An aspartate holds out its negative charge from a helix of the target, an HPr domain-containing protein from Enterovibrio, with a glutamate about one turn farther along. The binder is a nanobody of 118 residues. Every structure and binding outcome here is computed by structure prediction, not measured.

Target sequence: MEEHVKAKVWLTGGFDLHVRPAARLARLMQGYDARVELAETVDGPWVCATRQAALVRLKLRSDYPVYIRASGQDKIAAMSVIVDCLEGVDCQQRENR

Starting nanobody: EVQLVESGGGLVQPGGSLRLSCTASGMSGAVLSLGWYRQAPGNQRELAATIDSGNITRYADSVKGRFTISRDKNTVYLQMNSLKPEDTAVYYCHLKIIDPDEIILSYWGQGTQVTVSS

This is the structural model for those sequences.
Amino acid sequence: MEEHVKAKVWLTGGFDLHVRPAARLARLMQGYDARVELAETVDGPWVCATRQAALVRLKLRSDYPVYIRASGQDKIAAMSVIVDCLEGVDCQQRENR
Amino acid sequence: EVQLVESGGGLVQPGGSLRLSCTASGMSGAVLSLGWYRQAPGNQRELAATIDSGNITRYADSVKGRFTISRDKNTVYLQMNSLKPEDTAVYYCHLKIIDPDEIILSYWGQGTQVTVSS
């Protein structure tokens, strides 16, 4: 049985998930034992946060929320990191602390 | 409607103290955490301090030992001691809730300026 933790995040400060931010996010998420996915709607389609190219194709807008779900051993830690990143907060790799 | 009412910012000399407060109201779900993030000019917003519903506190490494967060119901207080110029930032109250549909929602206050300078 797969349990998801979920989040709904509004992008702040003009955050834009283009090539470099997407690459950084994808690399950060690879450090967690968790499957983290993003979507533009509550019903998907869901994009894996470790896939840079898929992240870049998302059309994220400040007037619409981004839906996030996470499962796996590290789901809470991974969710905390990705929520921070999407809200424009300085996010740091978990392993450094 | 969720409302976050912030107070307590201002101008203070290095080594001084300030106390911030934030009261959350109008939530349609359970409070998961309440606290502050801060943003200096040209930087990303970063954690300063949060406290969750189980009274577990989290602090940025840069403020540990100088800042103390405490909570009374839906009001959170941040005691900031031994302030440094590096603490100059807008401090945003931040609320996370989980709504009845089990979705985590994030809310931000309007921010209060803290300036530490001689």

Numbering runs sequentially along each chain, not by an antibody scheme, which makes that aspartate the target's D84. Each trial alters the best design so far, called the template. The first template is the starting nanobody, which has no reliable predicted position on the target.

## Alanine at 105

Does L105A, in the binder's CDR3 loop, compromise binding? Yes, predicted binding is compromised. Alanine removes most of leucine's hydrophobic side chain, but neither design docks convincingly, so no particular contact can be blamed. L105 stays.

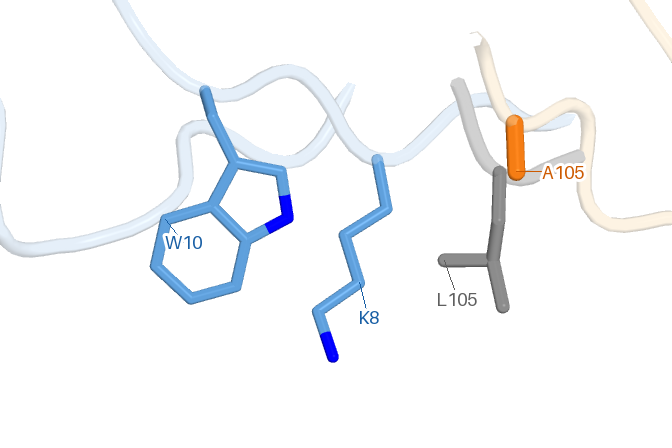
L105A near target K8 and W10, with the old side chain gray, the new one orange and the target's residues blue. Only one of the repeated predictions is pictured each time, with dashes for its possible hydrogen bonds; the text goes by what most predictions agree on, which may be fewer bonds.

## Valine at 103

Following I103V, also in CDR3, how does the binder compare with the template? It is predicted to bind comparably. The slightly smaller valine rests against K6 on a target strand, where isoleucine has no dependable placement. That contact brings no clear advantage, and the template is kept.

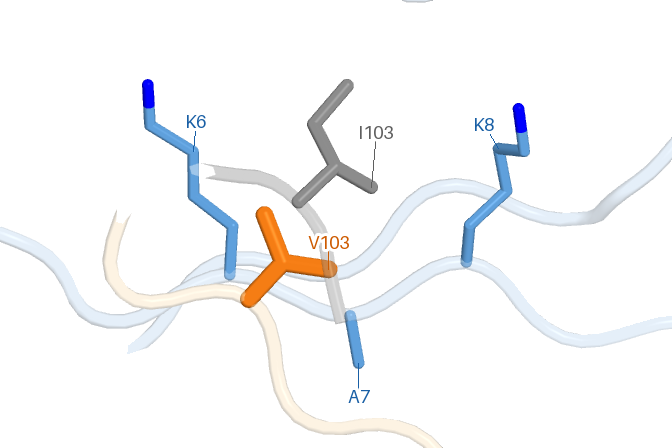
I103V beside target K6, A7 and K8.

## Isoleucine at 105

Might the L105I variant be expected to bind more poorly? Yes, poorer binding is expected. Isoleucine matches leucine in size but branches closer to the backbone. With no trustworthy pose before or after, the reason stays open, and the change is dropped.

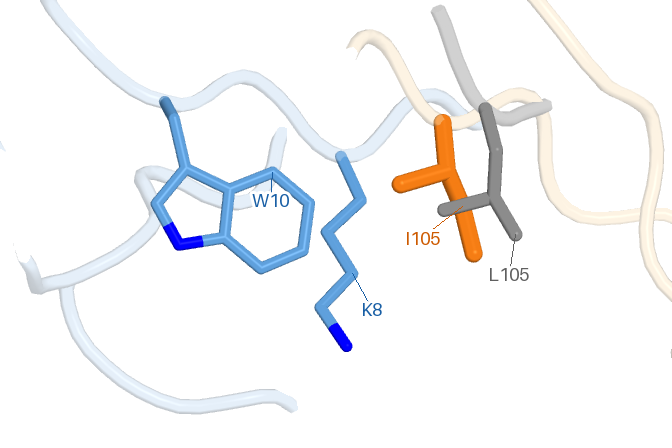
L105I near target K8 and W10.

## Changes in CDR1 and CDR2

Do A30P and L32I in CDR1, with D52T in CDR2, make this a weaker binder? Yes, a weaker one, by prediction. Proline restricts the backbone, isoleucine reshapes a hydrophobic side chain and threonine removes a charge. The binder still finds no settled position, so their effects cannot be separated, and none is adopted.

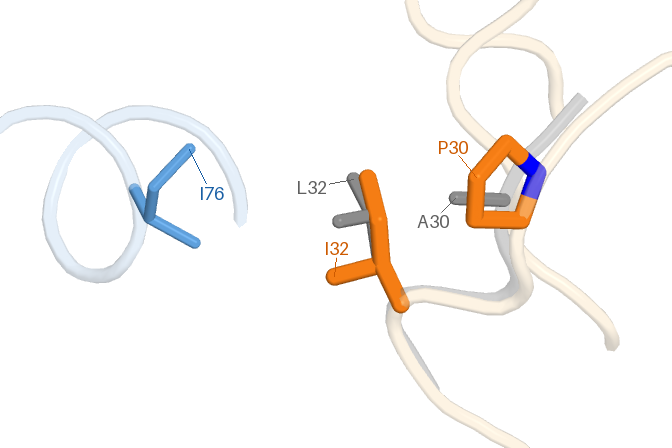
L32I and A30P with target I76, the template overlaid on the variant's pose.

## Swapped bases and a phenylalanine

Is the variant with R58K in CDR2 and K96R and S106F in CDR3 worse at binding than the template? Yes, it is modelled as worse. Both positive charges survive, while a small polar residue becomes a large aromatic one. The docking remains too uncertain to say which matters. The template stands.

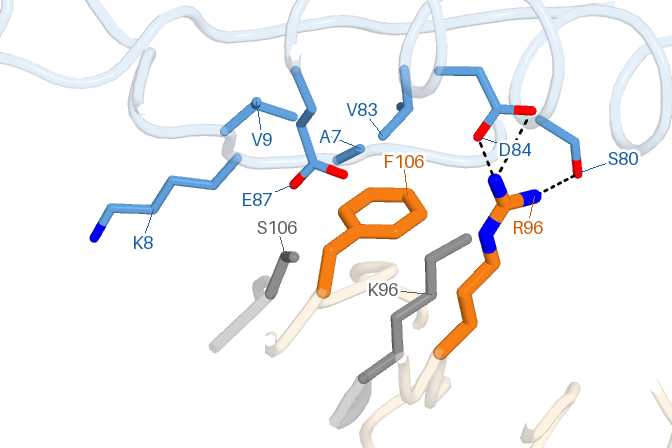
S106F and K96R near target K8, V83, D84 and E87.

## A more polar CDR3

Is it true that the I103Q, L105D and S106Y variant binds about as well as the template? No, it is predicted to bind worse. Two hydrophobic CDR3 side chains become polar, which might remove useful packing surface, but there is no reliable pose to check this against. The changes are discarded.

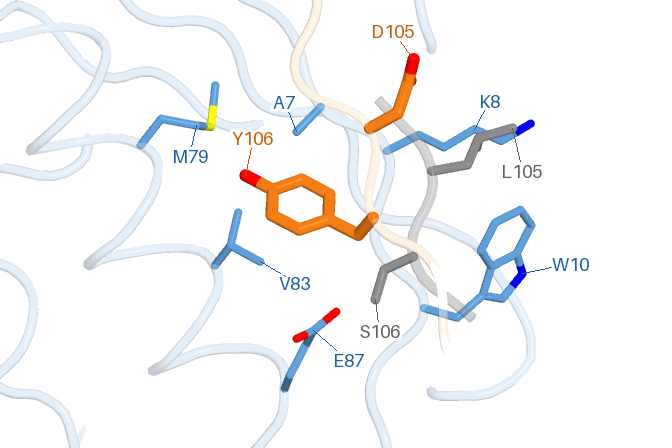
S106Y and L105D near target K8, W10, V83 and E87.

## Leucine, isoleucine and valine

Do R58L, E102I and I103V together compromise binding? Yes, in the prediction they do. Charged residues in CDR2 and CDR3 become hydrophobic, and the binder has no clear placement. Since I103V alone is neutral, suspicion falls on the other changes or on the combination. The template is retained.

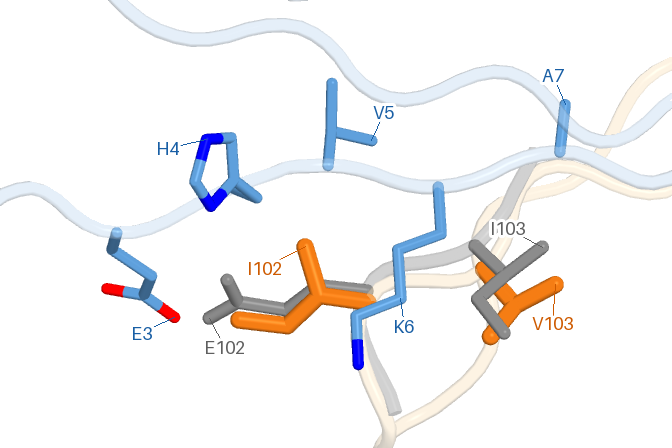
E102I and I103V near target H4, V5 and K6, the template overlaid on the variant's pose.

## Leucine, proline and glycine

Following K96L, I103P and S106G, how does the binder compare with the template? Its computed binding is worse. CDR3 loses a positive charge, stiffens at one point and loosens at another. Neither design has dependable contacts to explain the decline, and these changes are left behind.

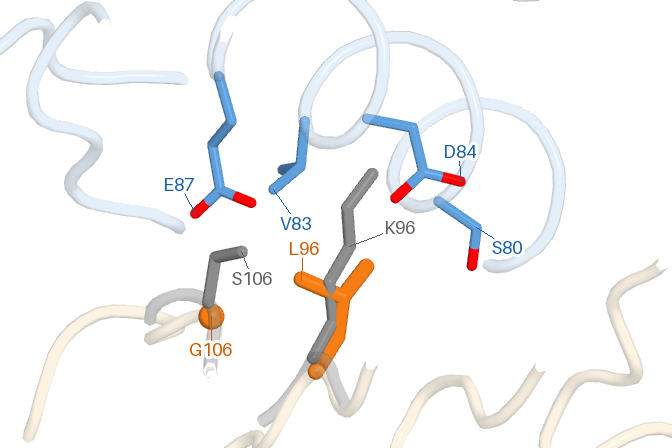
K96L and S106G near target S80, V83, D84 and E87, the template overlaid on the variant's pose.

## Tryptophan at 103

Might the I103W variant be expected to bind more poorly? No, it should bind far better. The binder now takes a defined position, with W103 lying against target K6, A7, K8 and Y67, all on strands.

Tryptophan's broad ring can cover an alanine, a tyrosine and the hydrocarbon stems of lysines at once. Valine at this position reaches only K6, which suggests that the patch rewards a large, flat side chain. This variant becomes the template.

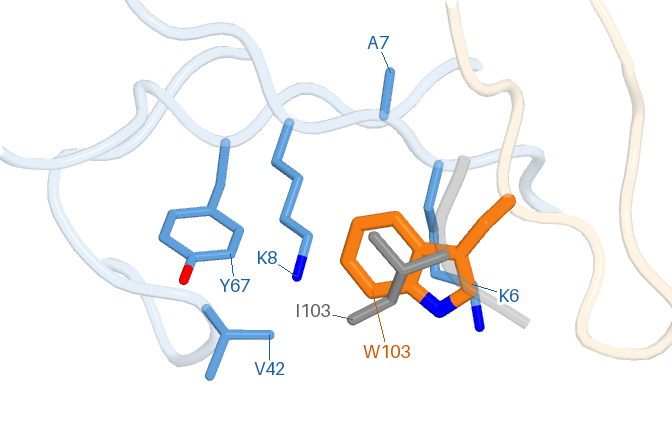
I103W against target K6, A7, K8, V42 and Y67.

## Tryptophan at 102

Do H94Y, E102W and W103D make this a weaker binder? Yes, it is predicted to be weaker. The binder adopts a different pose. W102 takes over the patch of target K6, A7, K8 and Y67, also reaching V42, and the backbone hydrogen bond at 102 moves from K6 to K8. Binder D103 forms a salt bridge with K8. At the base of CDR3, H94 grazes target D84 and E87, whereas Y94 makes no lasting contact.

The patch again attracts a tryptophan, but filling it from the neighbouring position may fit the rest of the binder less well. No single change can be blamed, and the template stays.

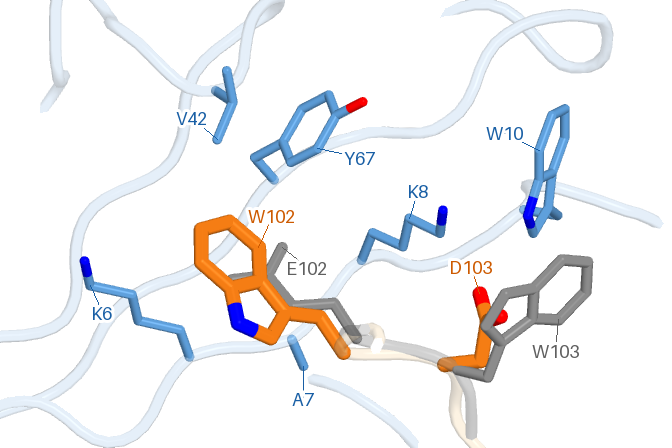
E102W and W103D with target K6, K8, V42 and Y67, the template overlaid on the variant's pose.

## Valine, lysine and tyrosine

Is the variant with I98V, I104K and S106Y, all in CDR3, worse at binding than the template? No, the predictions are about equivalent, though the pose differs. Binder I104 packs against target V5 and M79 and hydrogen bonds backbone to backbone with K6, while K104 holds no steady contact. V98 now lies against V5 and M79, where I98 only brushes V5 and I76. Y106 keeps serine's hydrogen bond to target E87 and adds packing there.

One hydrophobic residue seems to stand in for another on V5 and M79. The template is unchanged.

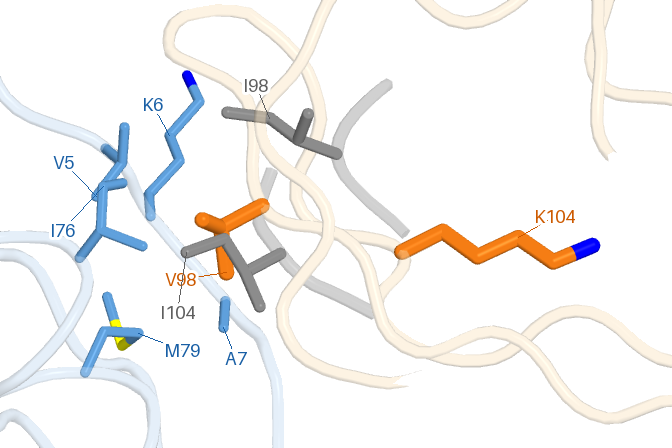
I98V and I104K near target V5, K6, I76 and M79.

## Aspartate at 94

Is it true that the H94D variant and the template bind about equally? No, the variant is predicted to bind better. Its own contacts do not explain this: histidine lightly touches target D84 and E87, and the aspartate sits close to D84, where like charges should repel.

Elsewhere, the binder's framework Y37 gains packing on D84 and its I98 on V5, while S106 loses its hydrogen bond to E87. The smaller residue may let its neighbours settle more closely. H94D joins the template.

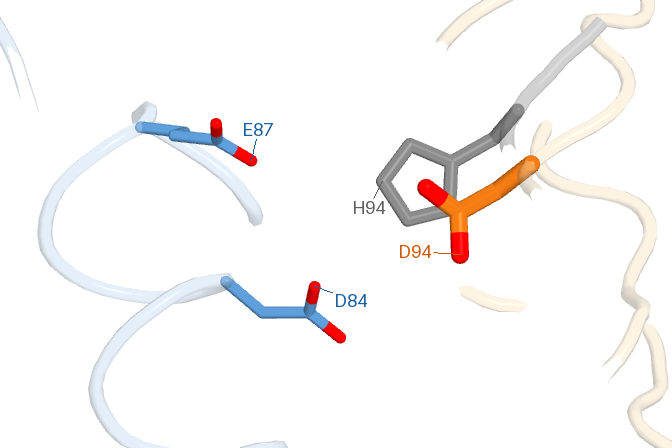
H94D beside target D84 and E87.

## Positions 58, 94 and 96

Do R58E, D94H and K96I compromise binding? Yes, predicted binding falls sharply. Binder K96 packs on target S80 and forms a salt bridge with D84, but I96 has no stable contact. The restored H94 just brushes E87, and E58, like the arginine before it, only skims the target's R94.

The pose shifts. Binder Y37 loses its hydrogen bond and packing with D84, and L32 leaves I76, while I104 and L105 gain contacts around target A7 and K8. Losing the salt bridge is a plausible cause, though this trial also undoes the helpful H94D. The changes are rejected.

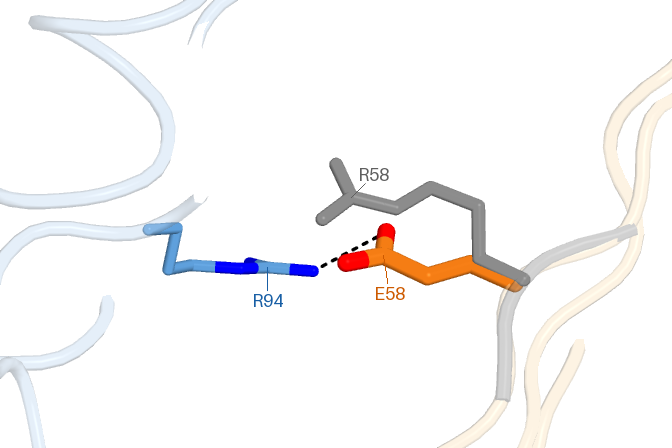
R58E near target R94, the template overlaid on the variant's pose.

## Alanine at 96

Following K96A alone, how does the binder compare with the template? It is predicted to bind far worse. Alanine keeps neither the packing on target S80 nor the salt bridge with D84. Binder L32 loses I76, framework W108 loses its hydrogen bond to E87, and framework E46 comes near the like charge of target D90. Binder D94 moves away from D84, but that relief does not compensate.

This single change isolates the lysine's importance. Its long stem and charged tip appear to anchor the binder on the helix, and may also offset the neighbouring negative charges. K96 stays.

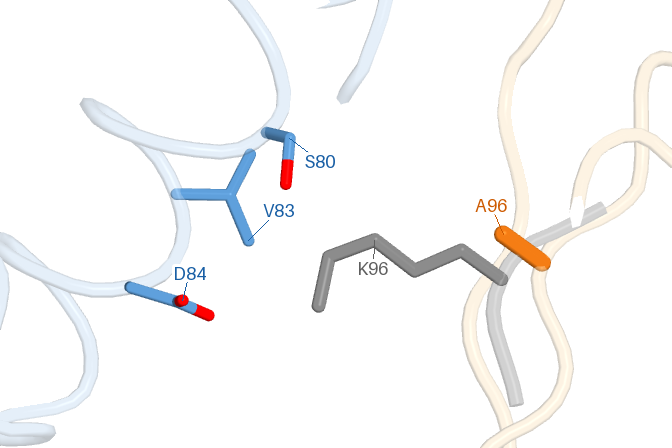
K96A facing target S80, V83 and D84.

## Changes across the CDRs

Might the variant with L32I, R58E and E102N be expected to bind more poorly? No, it should bind better. Binder R58 barely reaches the target's tail, from R94 to R97, whereas E58 packs against R94 and forms a salt bridge with it. Framework L47 gains packing on the same arginine. I32 preserves the contact with target I76, and N102 the backbone hydrogen bond with K6.

Facing an arginine with an acid is an appealing explanation, but the changes arrive together, and E58 makes no such bridge in the earlier variant lacking K96. All three enter the template.

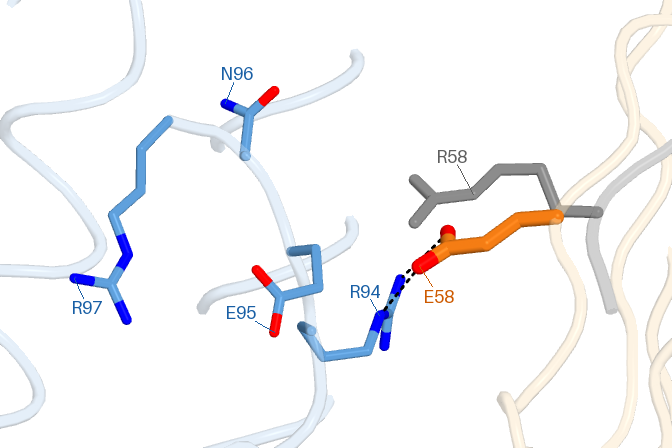
R58E beside target R94, E95, N96 and R97.

## Valine, methionine and phenylalanine

Do I32V, E58M and I104F make this a weaker binder? Not weaker, just about equivalent in the prediction. V32 still packs on target I76, but M58 gives up the salt bridge and packing with R94. F104 keeps the backbone hydrogen bond with K6 and the contact with M79, trading V5 for S80 and V83. Binder I98 gains I76, K96 loses its packing on V83, and D94 draws away from D84.

These gains and losses may cancel, so the bridge to R94 looks dispensable in this combination. The template is kept.

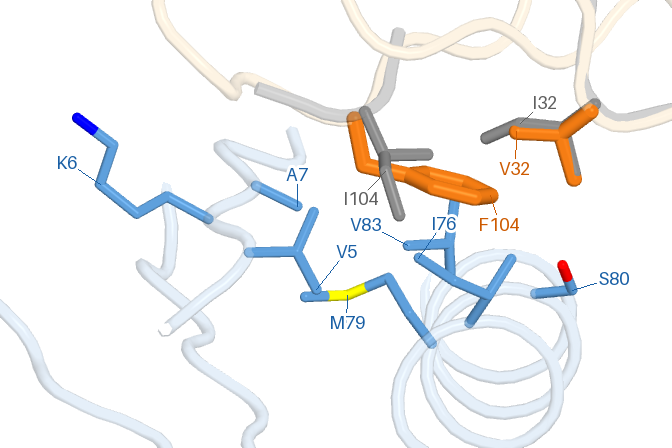
I104F and I32V near target V5, I76, M79, S80 and V83.

## What the target favors

The best design overall carries L32I, R58E, H94D, E102N and I103W. It is predicted to bind far better than the starting nanobody, with a confidently modelled interface.

Final nanobody: EVQLVESGGGLVQPGGSLRLSCTASGMSGAVISLGWYRQAPGNQRELAATIDSGNITEYADSVKGRFTISRDKNTVYLQMNSLKPEDTAVYYCDLKIIDPDNWILSYWGQGTQVTVSS

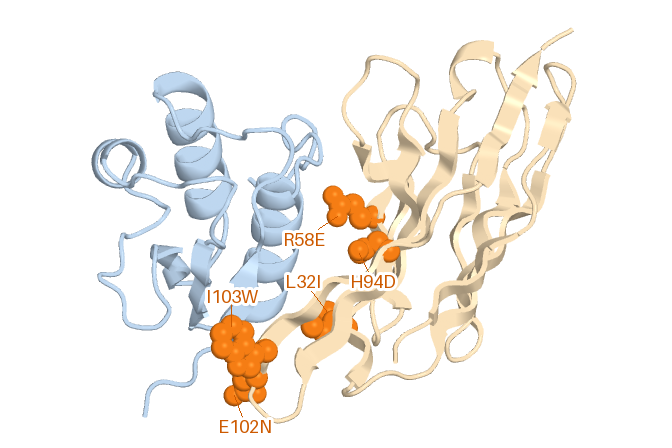
The whole final complex, with the target pale blue, the binder pale orange and the side chains that differ from the start as orange spheres.

Above all, the predictions favor a large aromatic at binder 103, covering target K6, A7, V42 and Y67, and a lysine at binder 96, lying along S80 and V83 to pair with D84. Beside the tryptophan, binder residues 101, 102 and 104 hydrogen bond through their backbone to K6. Hydrophobic side chains at 32, 98 and 104 cover target I76, V5 and M79, with some latitude in size.

The framework contributes too: Y37 hydrogen bonds to target D84 and W108 to E87, both pack on V89, and Q44 and R45 hold the loop at G88 and D90. At binder 94, aspartate is favored over histidine despite the nearby acid. Glutamate at 58 suits target R94, though its separate benefit is unproven.

The predictions disfavor replacing K96 with a small or hydrophobic residue, and moving the tryptophan to 102 fares worse in the one combination tried. They also caution against judging a change by one contact, since a new salt bridge can accompany a poorer design and a like-charge pair a better one.